Client: A tyrosine on a glycine-rich loop marks this site on my target, an mRNA interferase from a Deltaproteobacteria bacterium.

The target sequence is: MVIRRGQIWWVDFADRGGSEPGYRHPALVLQRDEVNASRIATVVVCVLTSNRALARAPGNTLLPRRATRLARDCVANASQLATVNKDDLDQLIATLPRDLLAKVSRGVGWFLQLES

My starting antibody Fv is: VH: EVQLVESGGGLVQPGGSLRLSCAASGFTFSDYAISWVRQAPGKGLEWVSVISSTGNTFYADSVKGRFTISRHNSKNTLYLQMNSLRAEDTAVYYCARFRIKSSVWGQGTTVTVSS VL: DIVMTQSPSFLSASVGDRVTITCRASQGIDNGLAWYQQKPGKAPKLLIYAASKLKSGVPSRFSGSGSGTEFTLTISSLQPEDFATYYCQQNDYESPPTFGQGTKLEIK

Computed backbone of the complex, before any changes:
Amino acid sequence: MVIRRGQIWWVDFADRGGSEPGYRHPALVLQRDEVNASRIATVVVCVLTSNRALARAPGNTLLPRRATRLARDCVANASQLATVNKDDLDQLIATLPRDLLAKVSRGVGWFLQLES
Amino acid sequence: EVQLVESGGGLVQPGGSLRLSCAASGFTFSDYAISWVRQAPGKGLEWVSVISSTGNTFYADSVKGRFTISRHNSKNTLYLQMNSLRAEDTAVYYCARFRIKSSVWGQGTTVTVSS
Amino acid sequence: DIVMTQSPSFLSASVGDRVTITCRASQGIDNGLAWYQQKPGKAPKLLIYAASKLKSGVPSRFSGSGSGTEFTLTISSLQPEDFATYYCQQNDYESPPTFGQGTKLEIK
């Protein structure tokens, strides 16, 4: 199993603490590939939500279903960054196109006030 | 072995109240969301409620405002407080832990609402 | 909430038969569907997850297919122990995990 930045996976959020009743969620890998290739047991992801109203929140990015191969358009929710075990990544869905990954990355960077 | 054991079922009048318990063992209870699922006699499975590891709660529309899910992590116990009970709440009540590749269910406890 | 509709509600079949049970979701749920088997007086047992993946220990005569809104459980050669009620369950990420109404499979 090769985990790469920009991949979208079905993730088992059994530990959750989330604001949603489901336990299976799509998430976008944001962790850099040098770390993904290391022996670290965890990966940082951005949760995807089908709540399209959240696309208006600053830092969030609308992802059309064509780009994600999901049944519905979704939003990369910059306020829902999570650290998950690599073993909780169940199934690779797609790899996000570079332009959309860059847009998500800028939105998350703004949300976290990272150095420009 | 991961186990869930329900208790507290019984006979209750319409409009009455009852509190169900679910005792968990064999896993770190505080790390998991746990659900209540019910099954009326001769009927299908109906999801009722879930509580997350951090205490966020969700309810089926049929029970909102009447049922309250809660947990006591140090006792490894899930609760369902059922108020304003109706005949249609008559069912076997299961607690369940859902994962993508597995589920754990208790044996169920029977609630009967009749006058 | 996502409504799950199963068909048929009741099925009568003989040992050795191939049976098919279908489940339709009221909206797209990707492959977020599980199939459960329940025998009288017992809690449900997971058979299939992610629409088509067999849970460990489940016989290979069980198979699942579908994605989006339409899903199928197939038993390729019915055995005596397969007479039970079958439920689909959606586990879409923003919806409570709701069940189909069930399909009761009885011996002919």

Consultant: The structures and binding changes here are all computed, not measured. Numbering runs sequentially along each chain. Antibody residues carry VH or VL, and the rest belong to the target.

Client: VL E94 hydrogen-bonds to T49, S50 and the N51 backbone, close to the like-charged E20. Assess whether VL E94->Y damages binding.

Consultant: It doesn't; predicted binding is stable. The tyrosine lies against E20, A71 and R72, which may offset the lost hydrogen bonds. The starting design remains the running best.

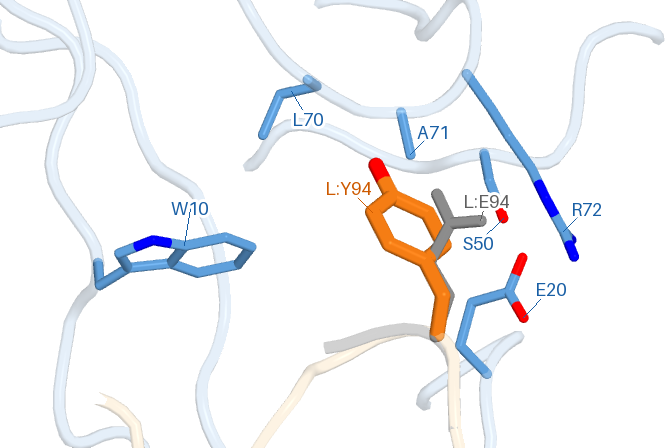
VL E94->Y near E20, S50, A71 and R72, with the old binder overlaid on the new pose, the old side chain gray, the new orange and target residues blue. The close-ups each come from a single predicted structure, whose polar contacts are dashed; the text follows the consensus of the predictions, so the two can differ.

Client: VH T54 grazes G17, and VL D92 forms a salt bridge with R72. True or false: VH T54->V + VL D92->G would outperform the running best.

Consultant: False, the two are predicted to tie, so neither substitution stays. Valine settles against G17, while glycine gives up the bridge. A gain and a loss may cancel, or both may matter little.

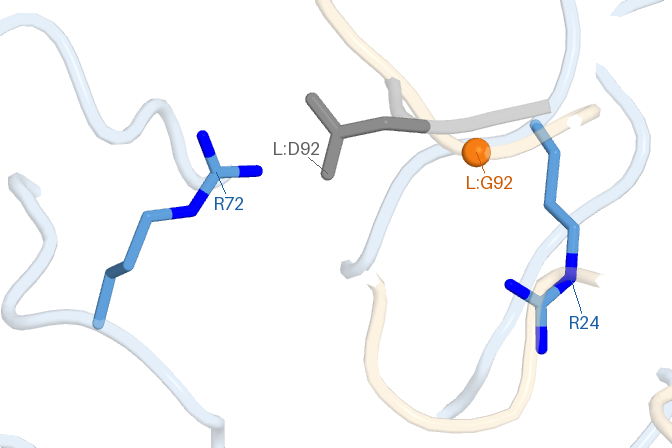
VL D92->G beside R24 and R72.

Client: VH D31 only brushes A14 and D15. Verdict on VH D31->E?

Consultant: Neutral in the model, and not kept. Glutamate carries the same charge and makes the same faint contacts, which probably explains it.

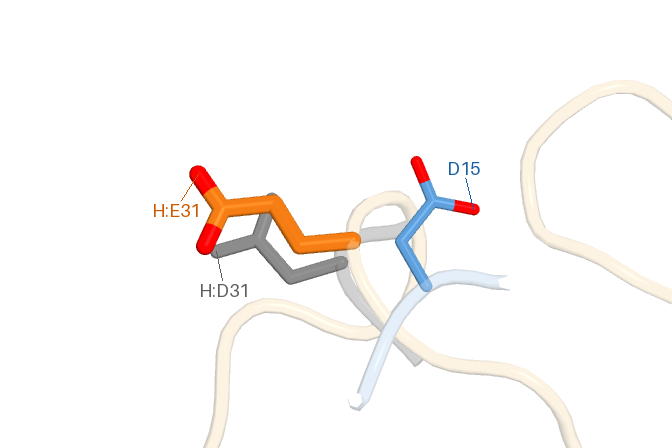
VH D31->E beside D15.

Client: VL Y93 nestles among W10, H25, P26, T49, S50 and R72, and VL P96 rests on P21. So if I introduce VL Y93->D + VL P96->S, does binding go down?

Consultant: Yes, predicted binding drops sharply. Aspartate keeps H25 and P26 and bridges to R72, but loses W10, T49 and S50, while serine hardly reaches P21. A charge pair probably cannot replace the ring's broad packing, though this round doesn't separate the two substitutions.

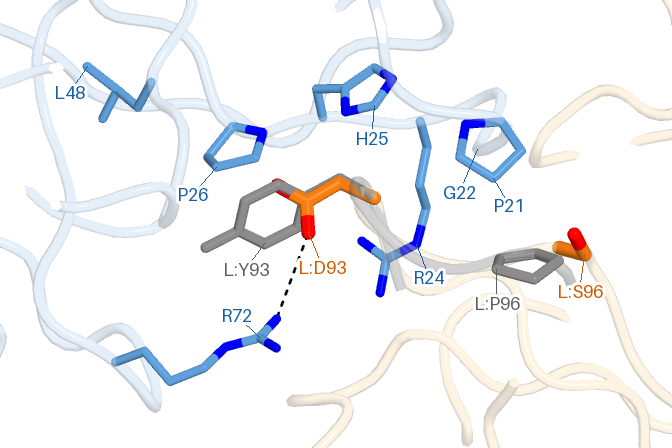
VL Y93->D + VL P96->S with P21, H25, P26 and R72.

Client: VH S102, in CDR-H3, has no lasting contact with the target. Assess whether VH S102->D damages binding.

Consultant: It doesn't; predicted binding improves, making this the running best. Aspartate makes no lasting contact either, so the contacts don't explain the gain.

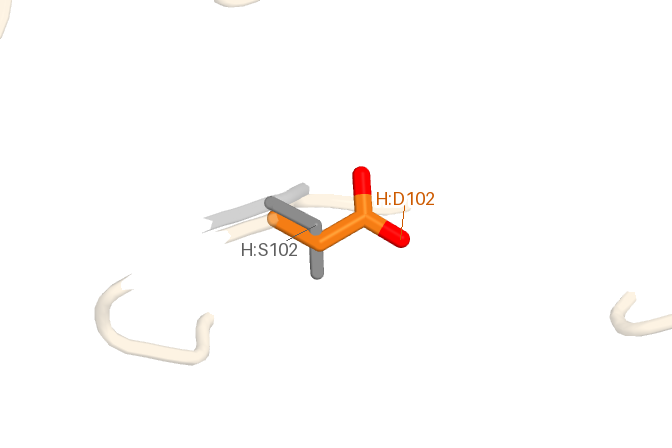
VH S102->D, with no target residue near enough to draw.

Client: VL E94 now hydrogen-bonds to T49 and the S50 backbone. True or false: VL E94->D would beat the running best.

Consultant: False, it is expected to underperform. Aspartate holds S50 but loses T49, and its charge stays near E20. The shorter acid seems to give up contact without the replacement packing that tyrosine finds.

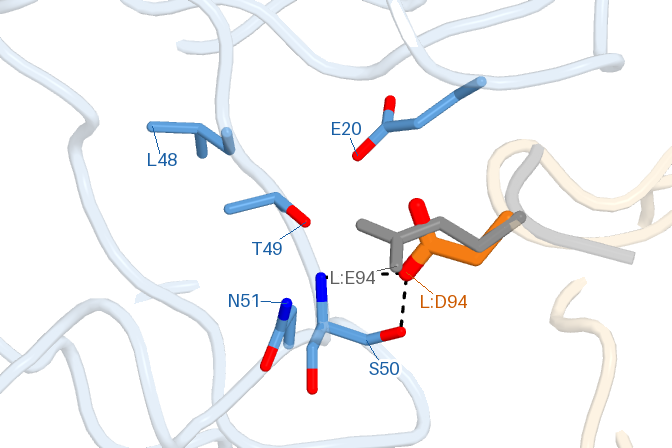
VL E94->D with E20, T49 and S50.

Client: The framework residue VL Y49 skims D90. Verdict on VL Y49->D?

Consultant: Detrimental, by the prediction. Aspartate finds no stable partner, and the salt bridge from VH K101 to D90 disappears. Another negative charge near D90 plausibly disturbs that pairing.

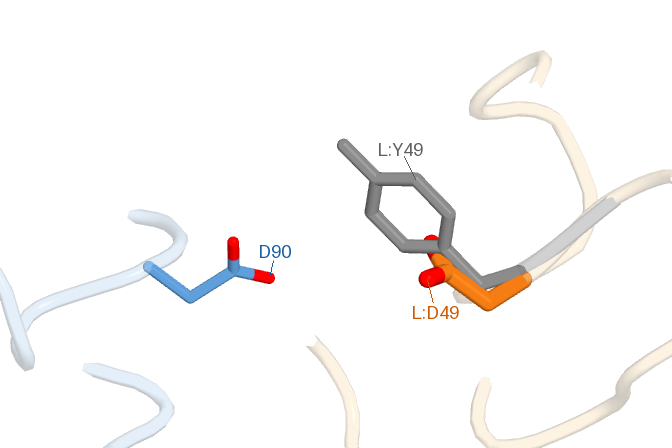
VL Y49->D near D90.

Client: VH I100 sits against D12, Y23, R24 and D90, and its backbone hydrogen-bonds to D12. So if I introduce VH I100->F, does binding go down?

Consultant: Yes, it drops in the model. Phenylalanine retains only R24 and D90, and neighbouring VH R99 loses its bridge to D88. The ring probably fits poorly in a space that suits the compact, branched isoleucine.

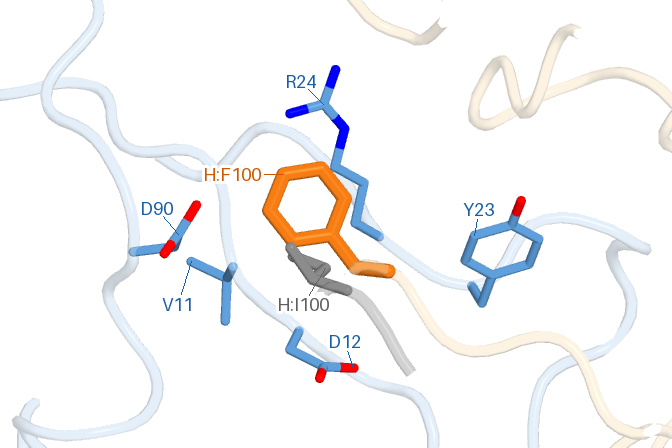
VH I100->F among D12, Y23, R24 and D90.

Client: VH F58, in CDR-H2, leans on E20 and P21. Assess whether VH F58->A damages binding.

Consultant: It doesn't; computed binding improves, and the substitution joins VH S102->D in the running best. Alanine meets G18, while VH A33 and VH S52 gain packing against R16. Removing the ring may let the target's flexible loop settle closer.

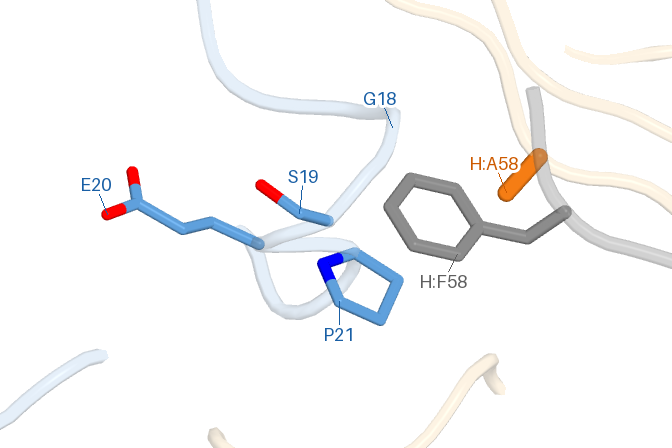
VH F58->A beside G18, S19, E20 and P21.

Client: VH F98 presses against Y23. True or false: VH F98->Y would outperform the running best.

Consultant: False, it is predicted to underperform. Tyrosine keeps that packing and adds a backbone hydrogen bond with Y23, but the backbone bond between VH A33 and A14 is lost. Accommodating the hydroxyl may shift the neighbouring loops.

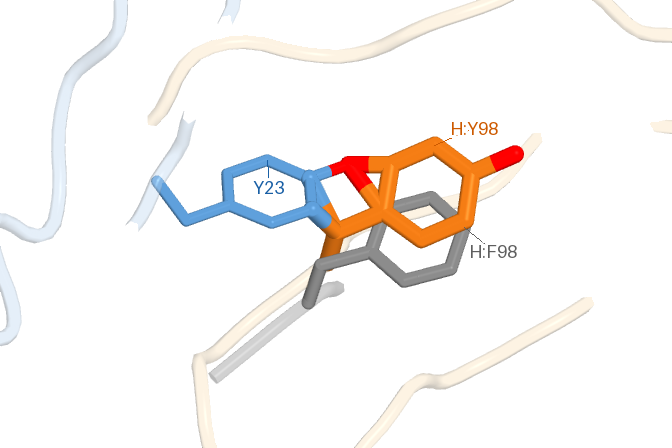
VH F98->Y beside Y23.

Client: VH S53 lies against D15, their backbones hydrogen-bonded. Verdict on VH S53->R?

Consultant: Neutral for predicted binding, so serine stays. Arginine adds a salt bridge to D15, but packing against R16, G18 and R24 is lost elsewhere, perhaps cancelling the benefit.

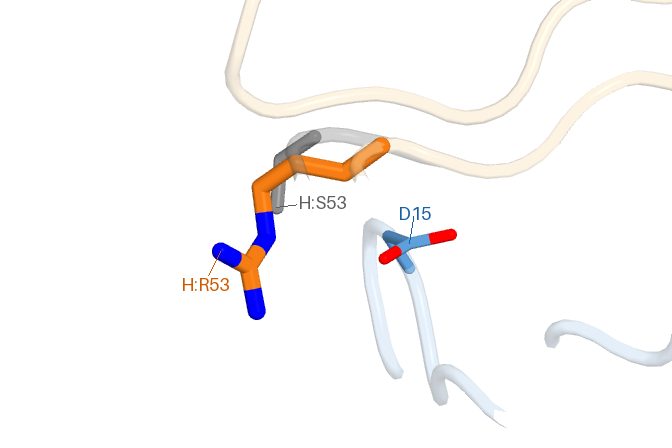
VH S53->R beside D15.

Client: VH F98 contacts Y23, while VL Y93 touches W10, H25, P26 and R72. So if I introduce VH F98->N + VL Y93->F, does binding go down?

Consultant: Yes, modelled binding falls a long way. Asparagine scarcely reaches Y23. Phenylalanine still packs broadly, though the backbone hydrogen bond with H25 gives way to one with R16. Losing the ring against Y23 is a likely cause, but neither substitution is tested alone.

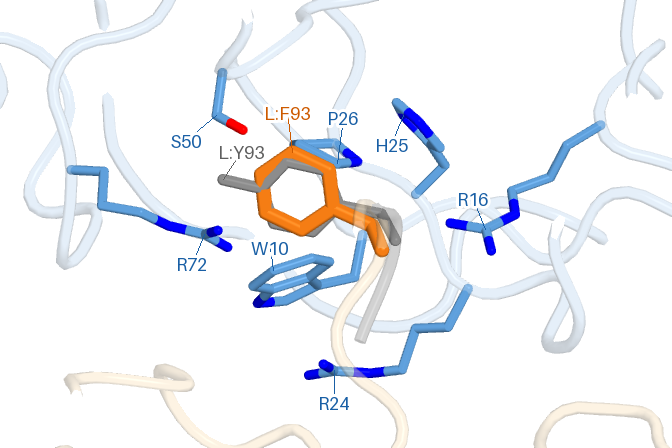
VL Y93->F among W10, R16, H25, P26 and R72.

Client: VH N56 lightly touches G17 and G18, as VL S95 does P21 and G22. Assess whether VH N56->G + VL S95->G damages binding.

Consultant: It does; predicted binding suffers. Both glycines make only glancing contact, and nearby VH residues lose packing on R16 and G18. Added backbone freedom may loosen either antibody loop.

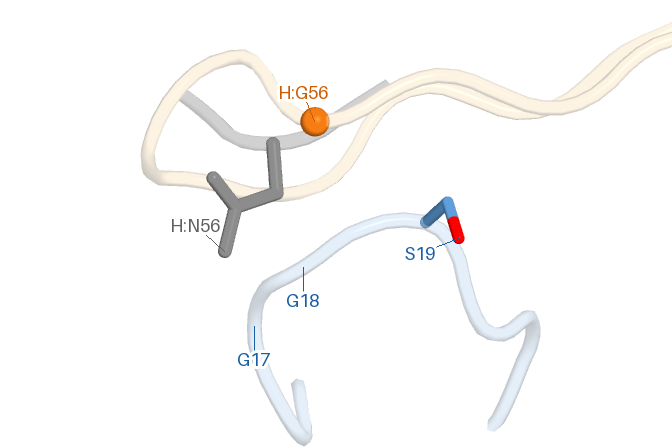
VH N56->G near G17, G18 and S19.

Client: VL K53 is just within reach of D90 and Q91, and VL P97 has no persistent target contact. Verdict on VL K53->R + VL P97->M?

Consultant: Beneficial in the prediction, so both enter the running best. Arginine forms a salt bridge with D90, methionine brushes Y23, and VL D30 gains a bridge to R72. Arginine's broad charged tip may reach D90 more readily than lysine does, but the credit belongs to the pair.

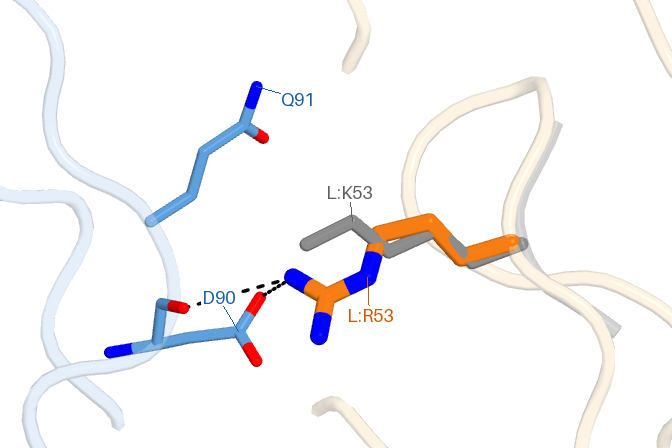
VL K53->R beside D90 and Q91.

Client: VH R99 bridges to D12 and D88 and rests on A14, while VL S95 now makes no steady contact. True or false: VH R99->W + VL S95->Q would outperform the running best.

Consultant: False, it is expected to bind less well. Tryptophan only grazes D12, A14 and Y23, and glutamine finds no partner on the target. The lost salt bridges are the likeliest cause, though this round cannot isolate them.

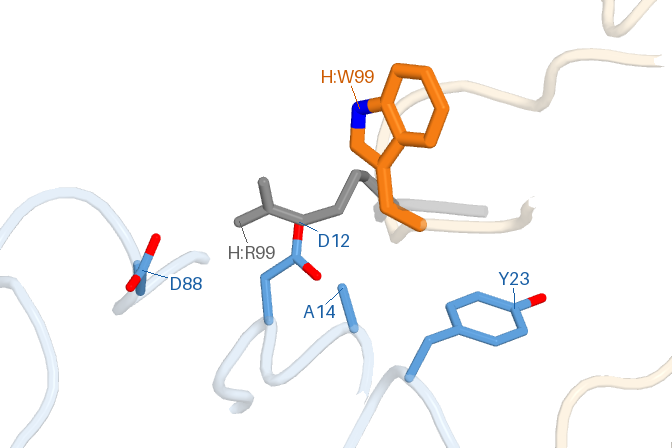
VH R99->W with D12, A14, Y23 and D88.

Client: Which design is best overall?

Consultant: The one carrying VH S102->D + VH F58->A + VL K53->R + VL P97->M. It is predicted to bind far better than the start, with a confidently modelled interface.

Its sequence is: VH: EVQLVESGGGLVQPGGSLRLSCAASGFTFSDYAISWVRQAPGKGLEWVSVISSTGNTAYADSVKGRFTISRHNSKNTLYLQMNSLRAEDTAVYYCARFRIKDSVWGQGTTVTVSS VL: DIVMTQSPSFLSASVGDRVTITCRASQGIDNGLAWYQQKPGKAPKLLIYAASRLKSGVPSRFSGSGSGTEFTLTISSLQPEDFATYYCQQNDYESPMTFGQGTKLEIK

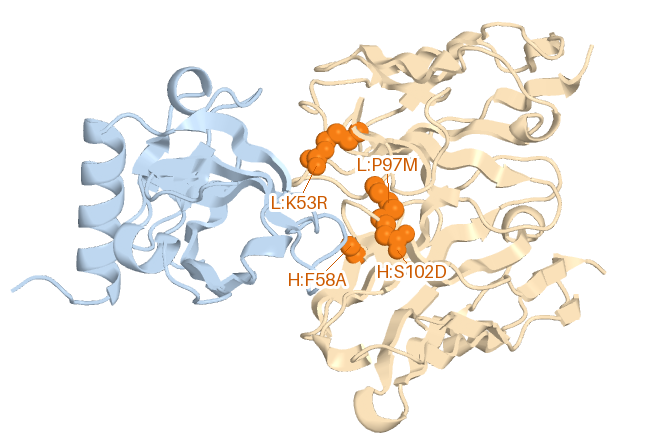
The whole final complex, with the target pale blue, the binder pale orange and side chains that differ from the start as orange spheres.

Client: So what does this target want from a binder?

Consultant: The predictions favor positive side chains facing its acidic patch: VH R99 against D12 and D88, and VH K101 and VL R53 against D90. Around Y23 they favor closely fitted hydrophobic residues, phenylalanine at VH 98 and isoleucine at VH 100. VL Y93 covers W10, H25 and P26, although it is only ever changed alongside another residue. Acids at VL 30 and VL 92 pair with R72, and VL 94 does better with the reach of glutamate or tyrosine than with aspartate.

They also favor a small alanine at VH 58, beside the glycine-rich loop, and aspartate at VH 102 for reasons the contacts don't reveal. They argue against extra bulk at VH 98 or VH 100, an acid at VL 49 near D90, and paired glycines at VH 56 and VL 95. Combinations that remove the charge of VH R99, or the ring of VH F98 or VL Y93, are also predicted to weaken binding.